# Nanobody replacements against a Streptomyces HEAT repeat protein

The target is a HEAT repeat domain-containing protein from Streptomyces.

Target sequence: MGLTVRVERRIAEDFPGREGEVVGDLLTELVNHLTDRGDQEDKERIAAATLLCGQGRVDRLLDAVQLAKEDWRDVLVGAGLADAGWRERLEADFGPAASSG

Starting nanobody, numbered sequentially along the chain: EVQLLESGGGLVQPGGSLRLSCAASGRTSSIFAMGWFRQAPGKGREFVATIILIVNFTYYGDSVKGRFTISRDNSKNTAYLQMNSLRAEDTAVYYCAAKVRPDHLAILDGDFDYWGQGTQVTVSS

Modelled complex:
Amino acid sequence: MGLTVRVERRIAEDFPGREGEVVGDLLTELVNHLTDRGDQEDKERIAAATLLCGQGRVDRLLDAVQLAKEDWRDVLVGAGLADAGWRERLEADFGPAASSG
Amino acid sequence: EVQLLESGGGLVQPGGSLRLSCAASGRTSSIFAMGWFRQAPGKGREFVATIILIVNFTYYGDSVKGRFTISRDNSKNTAYLQMNSLRAEDTAVYYCAAKVRPDHLAILDGDFDYWGQGTQVTVSS
Repeated sequence: MGLTVRVERRIAEDFPGREGEVVGDLLTELVNHLTDRGDQEDKERIAAATLLCGQGRVDRLLDAVQLAKEDWRDVLVGAGLADAGWRERLEADFGPAASSG
Repeated sequence: EVQLLESGGGLVQPGGSLRLSCAASGRTSSIFAMGWFRQAPGKGREFVATIILIVNFTYYGDSVKGRFTISRDNSKNTAYLQMNSLRAEDTAVYYCAAKVRPDHLAILDGDFDYWGQGTQVTVSS
């Protein structure tokens, strides 16, 4: 699985049940595609930003996915994860990162 | 406001292939997703495949995964179902469906707004 535990938890919160499983697959495909075109350490940030822009709605989520495919940096801007405080914001919305392992 | 016209059904031997087409007309710019369902005699309608058009994301029912491929031609508003390695249990009426409301990604037949008339696929040994 290419997504972190805190991102997967948020998917289940925003899209309960089977819909969350489909969303998880979609975001996994998205971030794995983008690692060939961007920084691999941004994978979690891109997935998180996409979820934040989606606000628990399918239509908004898919718009965010399309934007990420065109230029993933725009999704970061839209979610407020593009500036220096992005780690704090990510932790506020998604919880602390898992221990390094 | 969206009309769907299926084609490509027919009689095929086990192990063979068929390609179904679904041409959309009308207000096709509003189509969010296109999908295929099937119904065998005496059975309920079964999900086969869906494509989410704006993100080109596909997913499949478990019984057809690996054998069937959904695809589309953006400029022609046509969805395709390539069916390979056909089996007797694939015999069914195949329905094309279109969804214009981007409210959820559920794969149930109640999720789709417009339906074609169906095309018969018969896999006979």

All structures and binding outcomes are computed predictions, not measurements.

## 1. F57Q

With F57Q in CDR2, the nanobody is predicted to bind much more weakly than its parent, the starting design. Binder Phe57 lies against target Asp25, Leu26 and Glu29, whereas the glutamine variant cannot be placed reliably. This helical surface probably needs a broad nonpolar ring, which a flexible amide cannot imitate.

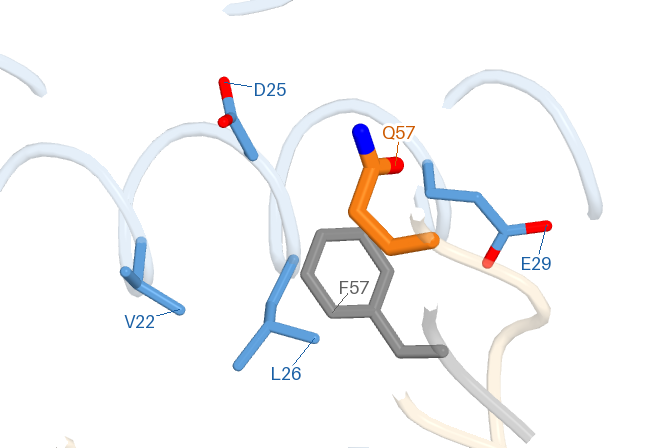
F57Q near target Asp25, Leu26 and Glu29, with the old side chain gray, the new one orange and target residues blue. The close-ups each come from a single predicted structure, whose polar contacts are dashed; the discussion ignores those that don't recur across predictions.

## 2. H104F

The CDR3 replacement H104F is inferior by the score. Binder His104 only grazes target Glu19 and Val58, yet phenylalanine leaves the binding geometry uncertain. The sparse contacts do not explain this, although histidine's polar ring nitrogens may matter.

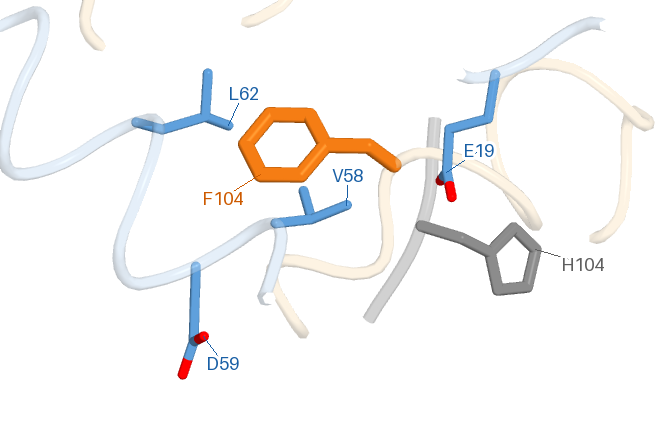
H104F overlaid on the earlier pose, beside target Glu19, Val58, Asp59 and Leu62.

## 3. I54F and A106L

Together, I54F in CDR2 and A106L in CDR3 greatly reduce predicted binding. In the parent, Ile54 touches target Leu62 and Ala106 has no lasting contact. The variant has no dependable placement. Added bulk may be responsible, but the two effects cannot be separated.

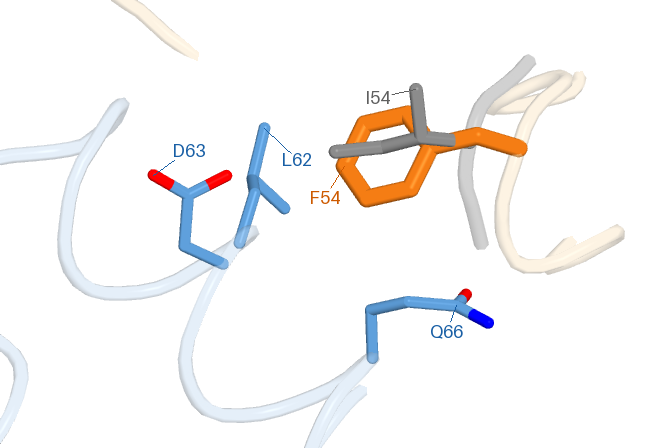
I54F with target Leu62, Asp63 and Gln66.

## 4. L105G

L105G in CDR3 comes out far behind in the prediction. Binder Leu105 packs against target Glu19, Val22 and Val58, and its backbone hydrogen-bonds to Glu19. With glycine, no well-defined complex emerges. Removing the side chain probably sacrifices hydrophobic packing and loosens the loop that presents the backbone bond.

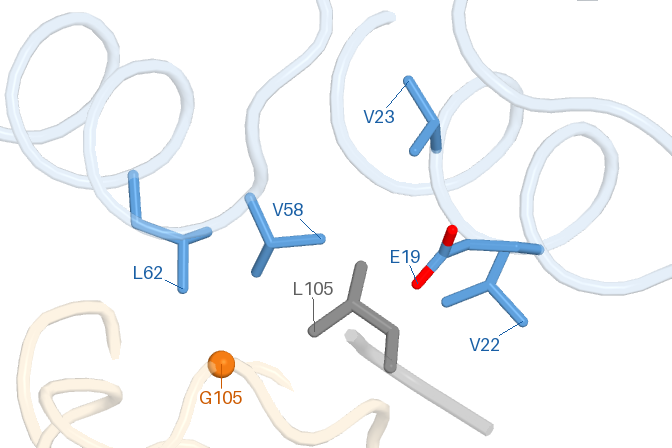
L105G overlaid on the earlier pose, beside target Glu19, Val22 and Val58.

## 5. K99G

K99G in CDR3 improves predicted binding, and this variant becomes the parent. Neither lysine nor glycine makes a persistent target contact here, but binder His104 gains a hydrogen bond to target Glu19. The benefit thus appears indirect: glycine may let the loop settle into a more suitable shape.

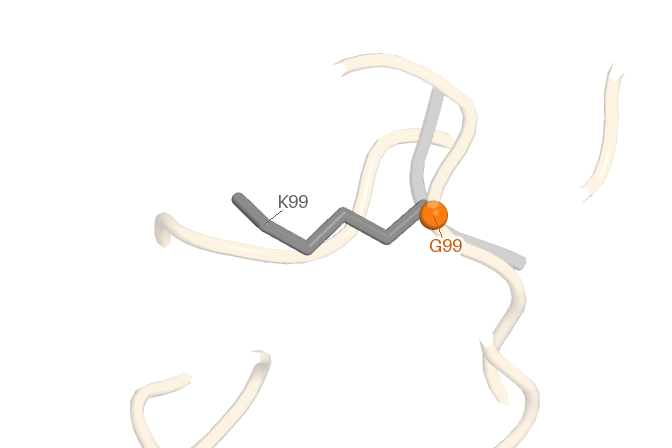
K99G, with no target residue near enough to be drawn.

## 6. F32A

Predicted binding is essentially unchanged by F32A in CDR1, and the parent is retained. Alanine gives up the contact of binder Phe32 with target Leu62. Binder Ile52 also leaves Leu62, and binder Pro102 loses its packing and backbone hydrogen bond with target Asp59. New packing of binder Asp103 against Asp59 may offset these losses.

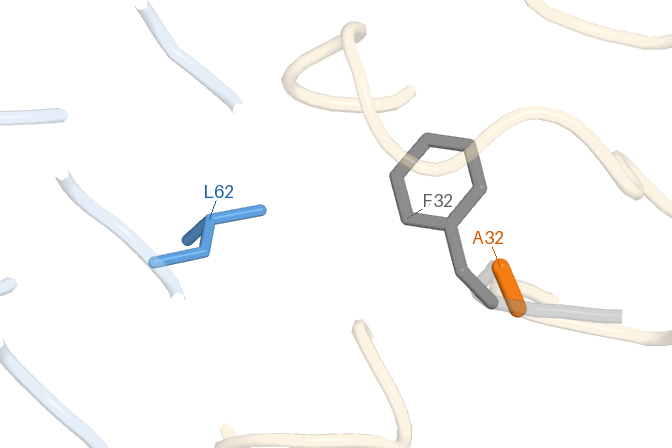
F32A with target Leu62.

## 7. F57Y

F57Y in CDR2 is computed to be strongly unfavorable. In this parent, Phe57 covers target Val22, Asp25, Leu26 and Glu29. Tyrosine keeps all but Glu29 and adds a hydrogen bond to Asp25. That bond may not repay the cost of stripping water from the hydroxyl or shifting the ring. As in step 1, the more polar residue fares poorly.

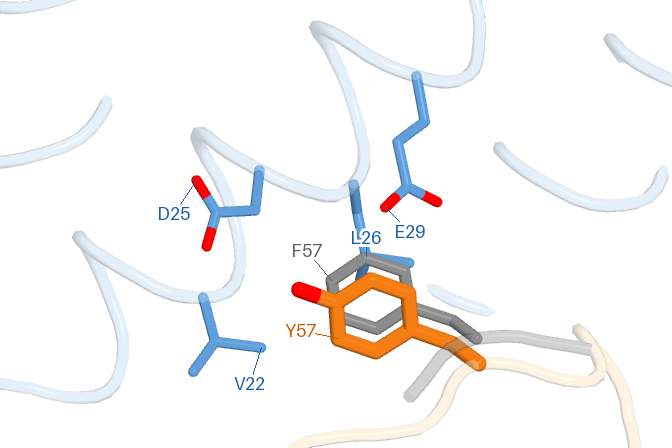
F57Y with target Val22, Asp25, Leu26 and Glu29.

## 8. H104L

The CDR3 replacement H104L is far inferior by the score. Leucine exchanges the histidine's hydrogen bond to target Glu19 for packing against target Glu19, Val22 and Val58, while binder Leu105 and Leu108 reach target Arg18. However, the backbone bonds from binder Pro102 to target Asp59 and from Leu105 to Glu19 disappear, as does the contact of binder Ile52 with target Leu62. The added packing seems a poor trade for the loop's polar anchors.

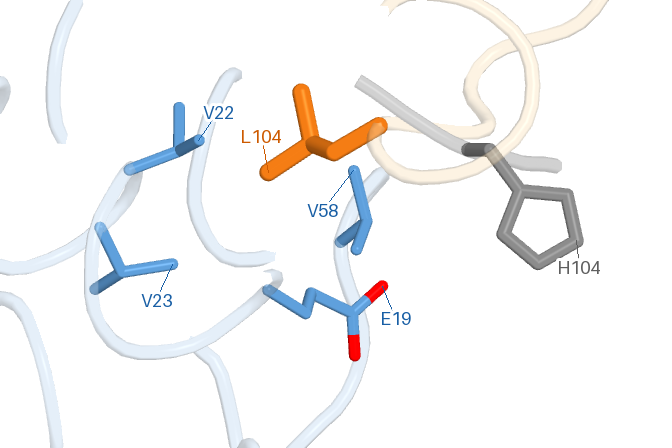
H104L with the old binder overlaid on the new pose, beside target Glu19, Val22 and Val58.

## 9. N56S

N56S in CDR2 comes out about level in the prediction and is not carried forward. Binder Asn56 only brushes target Glu29, and serine has no stable contact, so this side chain probably contributes little.

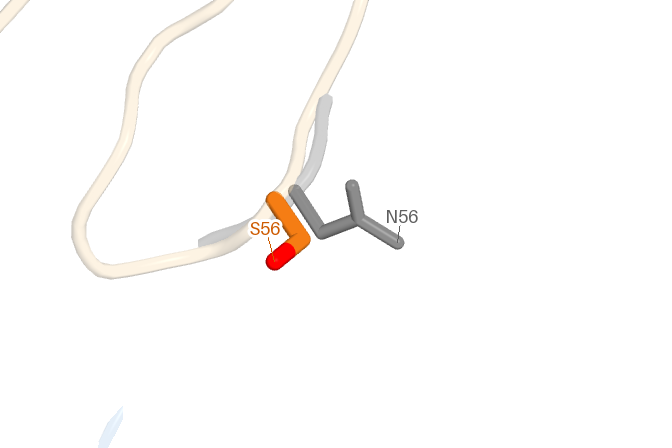
N56S, with no target residue within drawing distance.

## 10. L105A and I107Y

Combining L105A and I107Y in CDR3 sharply reduces predicted binding. The parent's Leu105 contacts target Glu19, Val22 and Val58, and its Ile107 rests on target Arg18, Glu19 and Val22. The variant finds no convincing orientation. Shortening residue 105 may remove needed packing, as in step 4, but the larger tyrosine could also contribute.

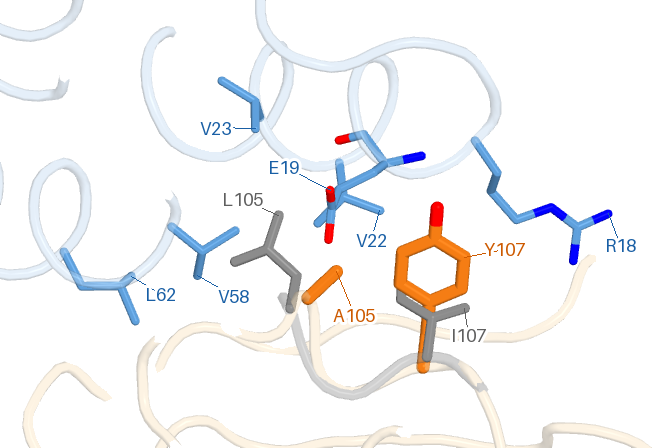
L105A and I107Y overlaid on the earlier pose, beside target Arg18, Glu19, Val22 and Val58.

## 11. V55Q and H104L

With V55Q in CDR2 and H104L in CDR3, the nanobody is predicted to bind far more weakly. Binder Val55 sits against target Leu62, Val65 and Gln66 and makes a backbone hydrogen bond to target Lys69, while binder His104 bonds to target Glu19. The variant's placement is too uncertain to assign contacts. Since H104L alone is already strongly unfavorable, glutamine's share is unknown.

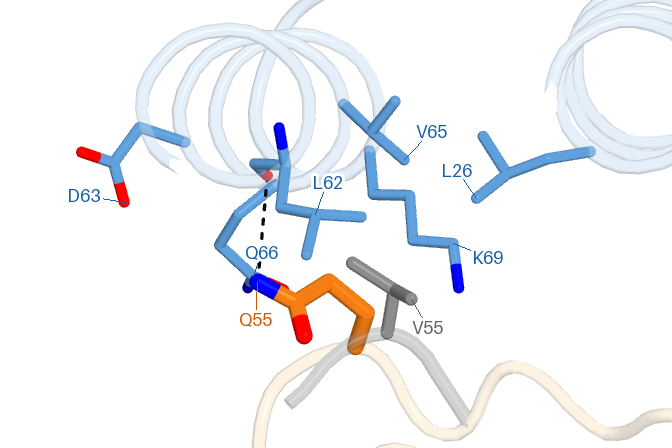
V55Q with target Leu62, Val65, Gln66 and Lys69.

## 12. I54S and L105I

The variant carrying I54S in CDR2 and L105I in CDR3 is predicted to bind more tightly and becomes the parent. Where binder Ile54 packs against target Leu62, serine only skims Leu62 and nearby Gln66, and binder Val55 loses its Leu62 contact too. Binder Ile105 keeps the backbone bond to target Glu19 and the packing with Glu19 and Val22, but not Val58.

The contacts do not explain the gain, and neither replacement is isolated. Serine may suit a partly exposed position, or β-branched isoleucine may steady the loop.

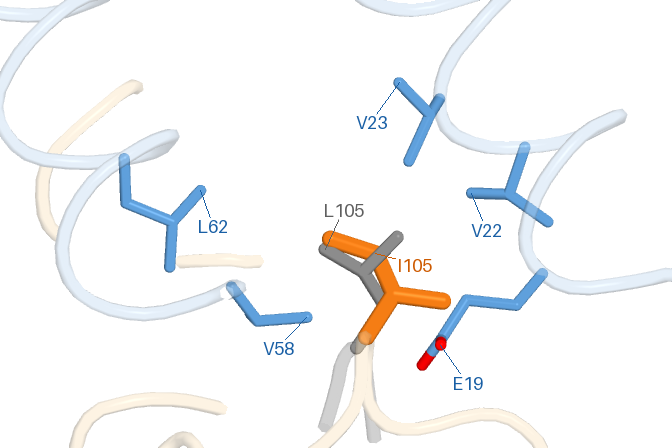
L105I with target Glu19, Val22 and Val58.

## 13. H104K

H104K in CDR3 falls far behind the new parent in the prediction. Lysine lacks the histidine's bond to target Glu19 and scarcely reaches target Val58. Binder Pro102 also disengages from target Asp59, and binder Ile52 from target Leu62. Although lysine could pair with glutamate, histidine's compact geometry apparently matters more than a positive charge.

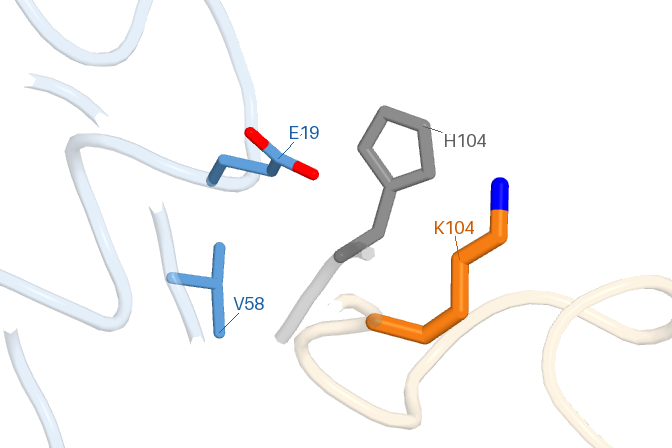
H104K with target Glu19 and Val58.

## 14. H104L

On the current parent, H104L is again computed to be unfavorable. Leucine packs against target Glu19, Val22 and Val58 in place of the Glu19 hydrogen bond. Target Arg18 gains a salt bridge with binder Asp109 and packing from binder Ile105, and binder Val55 regains target Leu62. Yet Ile105 leaves Val22, and the CDR3 backbone bonds to target Glu19 and Asp59 are lost. Even a new salt bridge seems not to compensate.

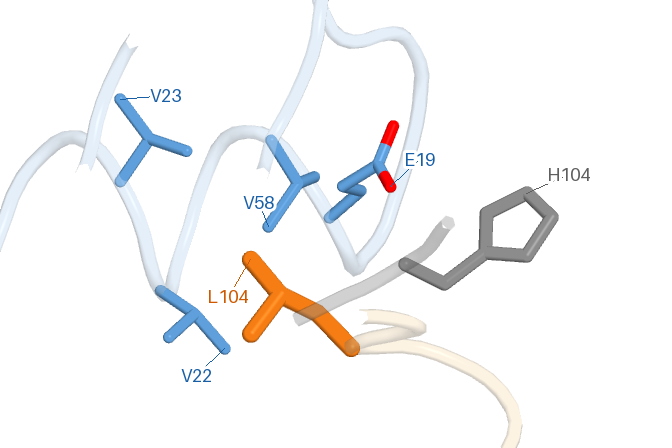
H104L with target Glu19, Val22, Val23 and Val58.

## 15. P102V and H104L

Pairing P102V with H104L in CDR3 is inferior by the score. Binder Val102 touches target Val58 and Asp59 but lacks proline's backbone bond to Asp59, and binder Leu104 packs as before without bonding to target Glu19. Binder Ile105 loses its Glu19 bond and its contact with target Val22, and meets target Arg18. Binder Leu108 reaches Arg18 and Val22, while binder Ile107 leaves Arg18. The resemblance to step 14 suggests a loop shift driven by Leu104.

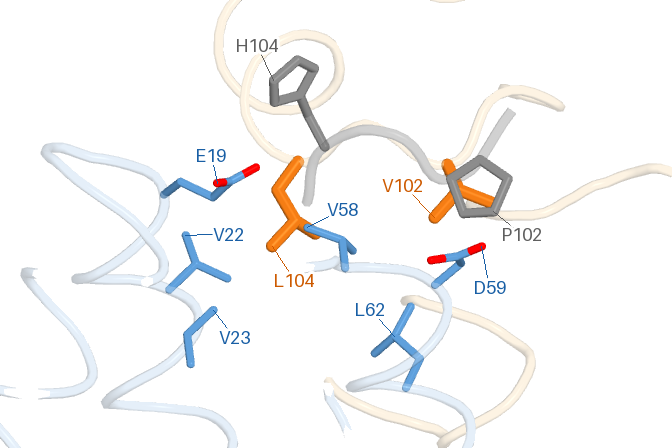
P102V and H104L with target Glu19, Val22, Val58 and Asp59.

## 16. I52V and V55L

Predicted binding is greatly reduced by the CDR2 pair I52V and V55L. The shorter binder Val52 no longer reaches target Leu62. Binder Leu55 keeps valine's contacts with target Val65 and Gln66 and its backbone bond to target Lys69, and adds packing there. In CDR3, Pro102 detaches from target Asp59 and His104 loses its bond to target Glu19. One or both of these conservative replacements may tilt the whole nanobody.

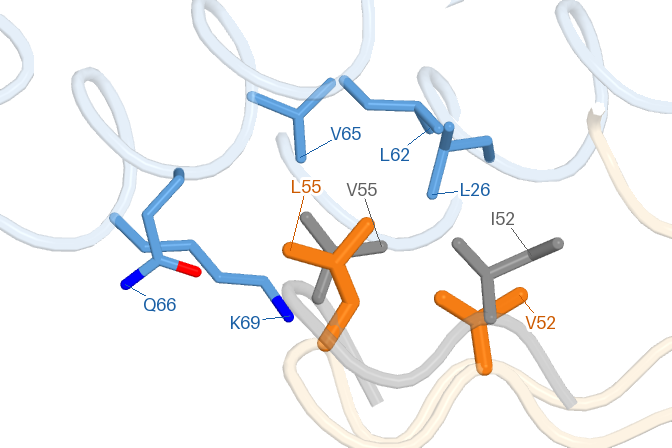
I52V and V55L with target Leu62, Val65, Gln66 and Lys69.

## 17. F32L

F32L in CDR1 comes out behind in the prediction. Leucine loses the ring's contact with target Leu62. Binder Ser54 gains a backbone bond to target Gln66, and binder Val55 trades Gln66 for Leu62. Binder Pro102 stops packing against target Asp59, and binder His104 loses its bond to target Glu19. That last loss may distinguish this step from the neutral F32A, although the parents differ.

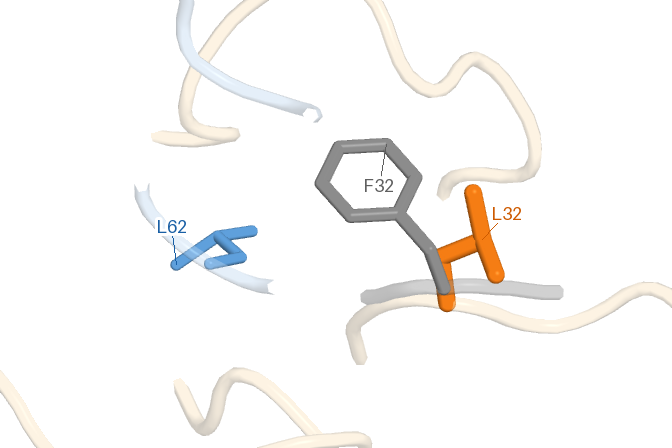
F32L with target Leu62.

## Final design and target preferences

The best design is the parent from step 12, carrying I54S, K99G and L105I. It is predicted to bind much more tightly than the start, with a confidently modelled interface.

Final sequence: EVQLLESGGGLVQPGGSLRLSCAASGRTSSIFAMGWFRQAPGKGREFVATIILSVNFTYYGDSVKGRFTISRDNSKNTAYLQMNSLRAEDTAVYYCAAGVRPDHIAILDGDFDYWGQGTQVTVSS

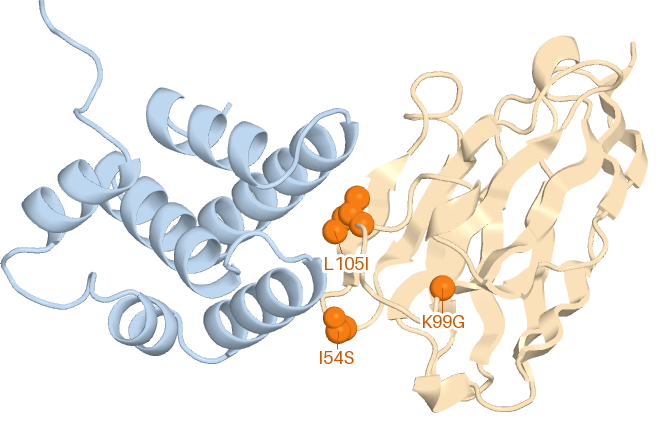
The final complex, with the target pale blue, the binder pale orange and side chains that differ from the start as orange spheres.

On this helical site, the predictions favor nonpolar packing combined with well-placed hydrogen bonds. Binder Phe57 spans target Val22, Asp25, Leu26 and Glu29, with binder Tyr59 also on Val22. A compact binder Val55 meets target Val65 and Gln66 and bonds through its backbone to target Lys69, while binder Phe32 and Ile52 cover target Leu62.

In CDR3, they favor Pro102 bonded to the backbone of target Asp59, His104 and the residue 105 backbone bonded to target Glu19, and branched aliphatic side chains at 105 and 107 around target Val22. Glycine at binder position 99 appears to support this arrangement, and serine is accommodated at 54, at least alongside Ile105.

The predictions disfavor glutamine or tyrosine at binder position 57, phenylalanine, leucine or lysine at 104, truncation at 105, leucine at 32, and the I52V and V55L pair. They also argue against gaining contacts at the expense of the hydrogen bonds to target Glu19.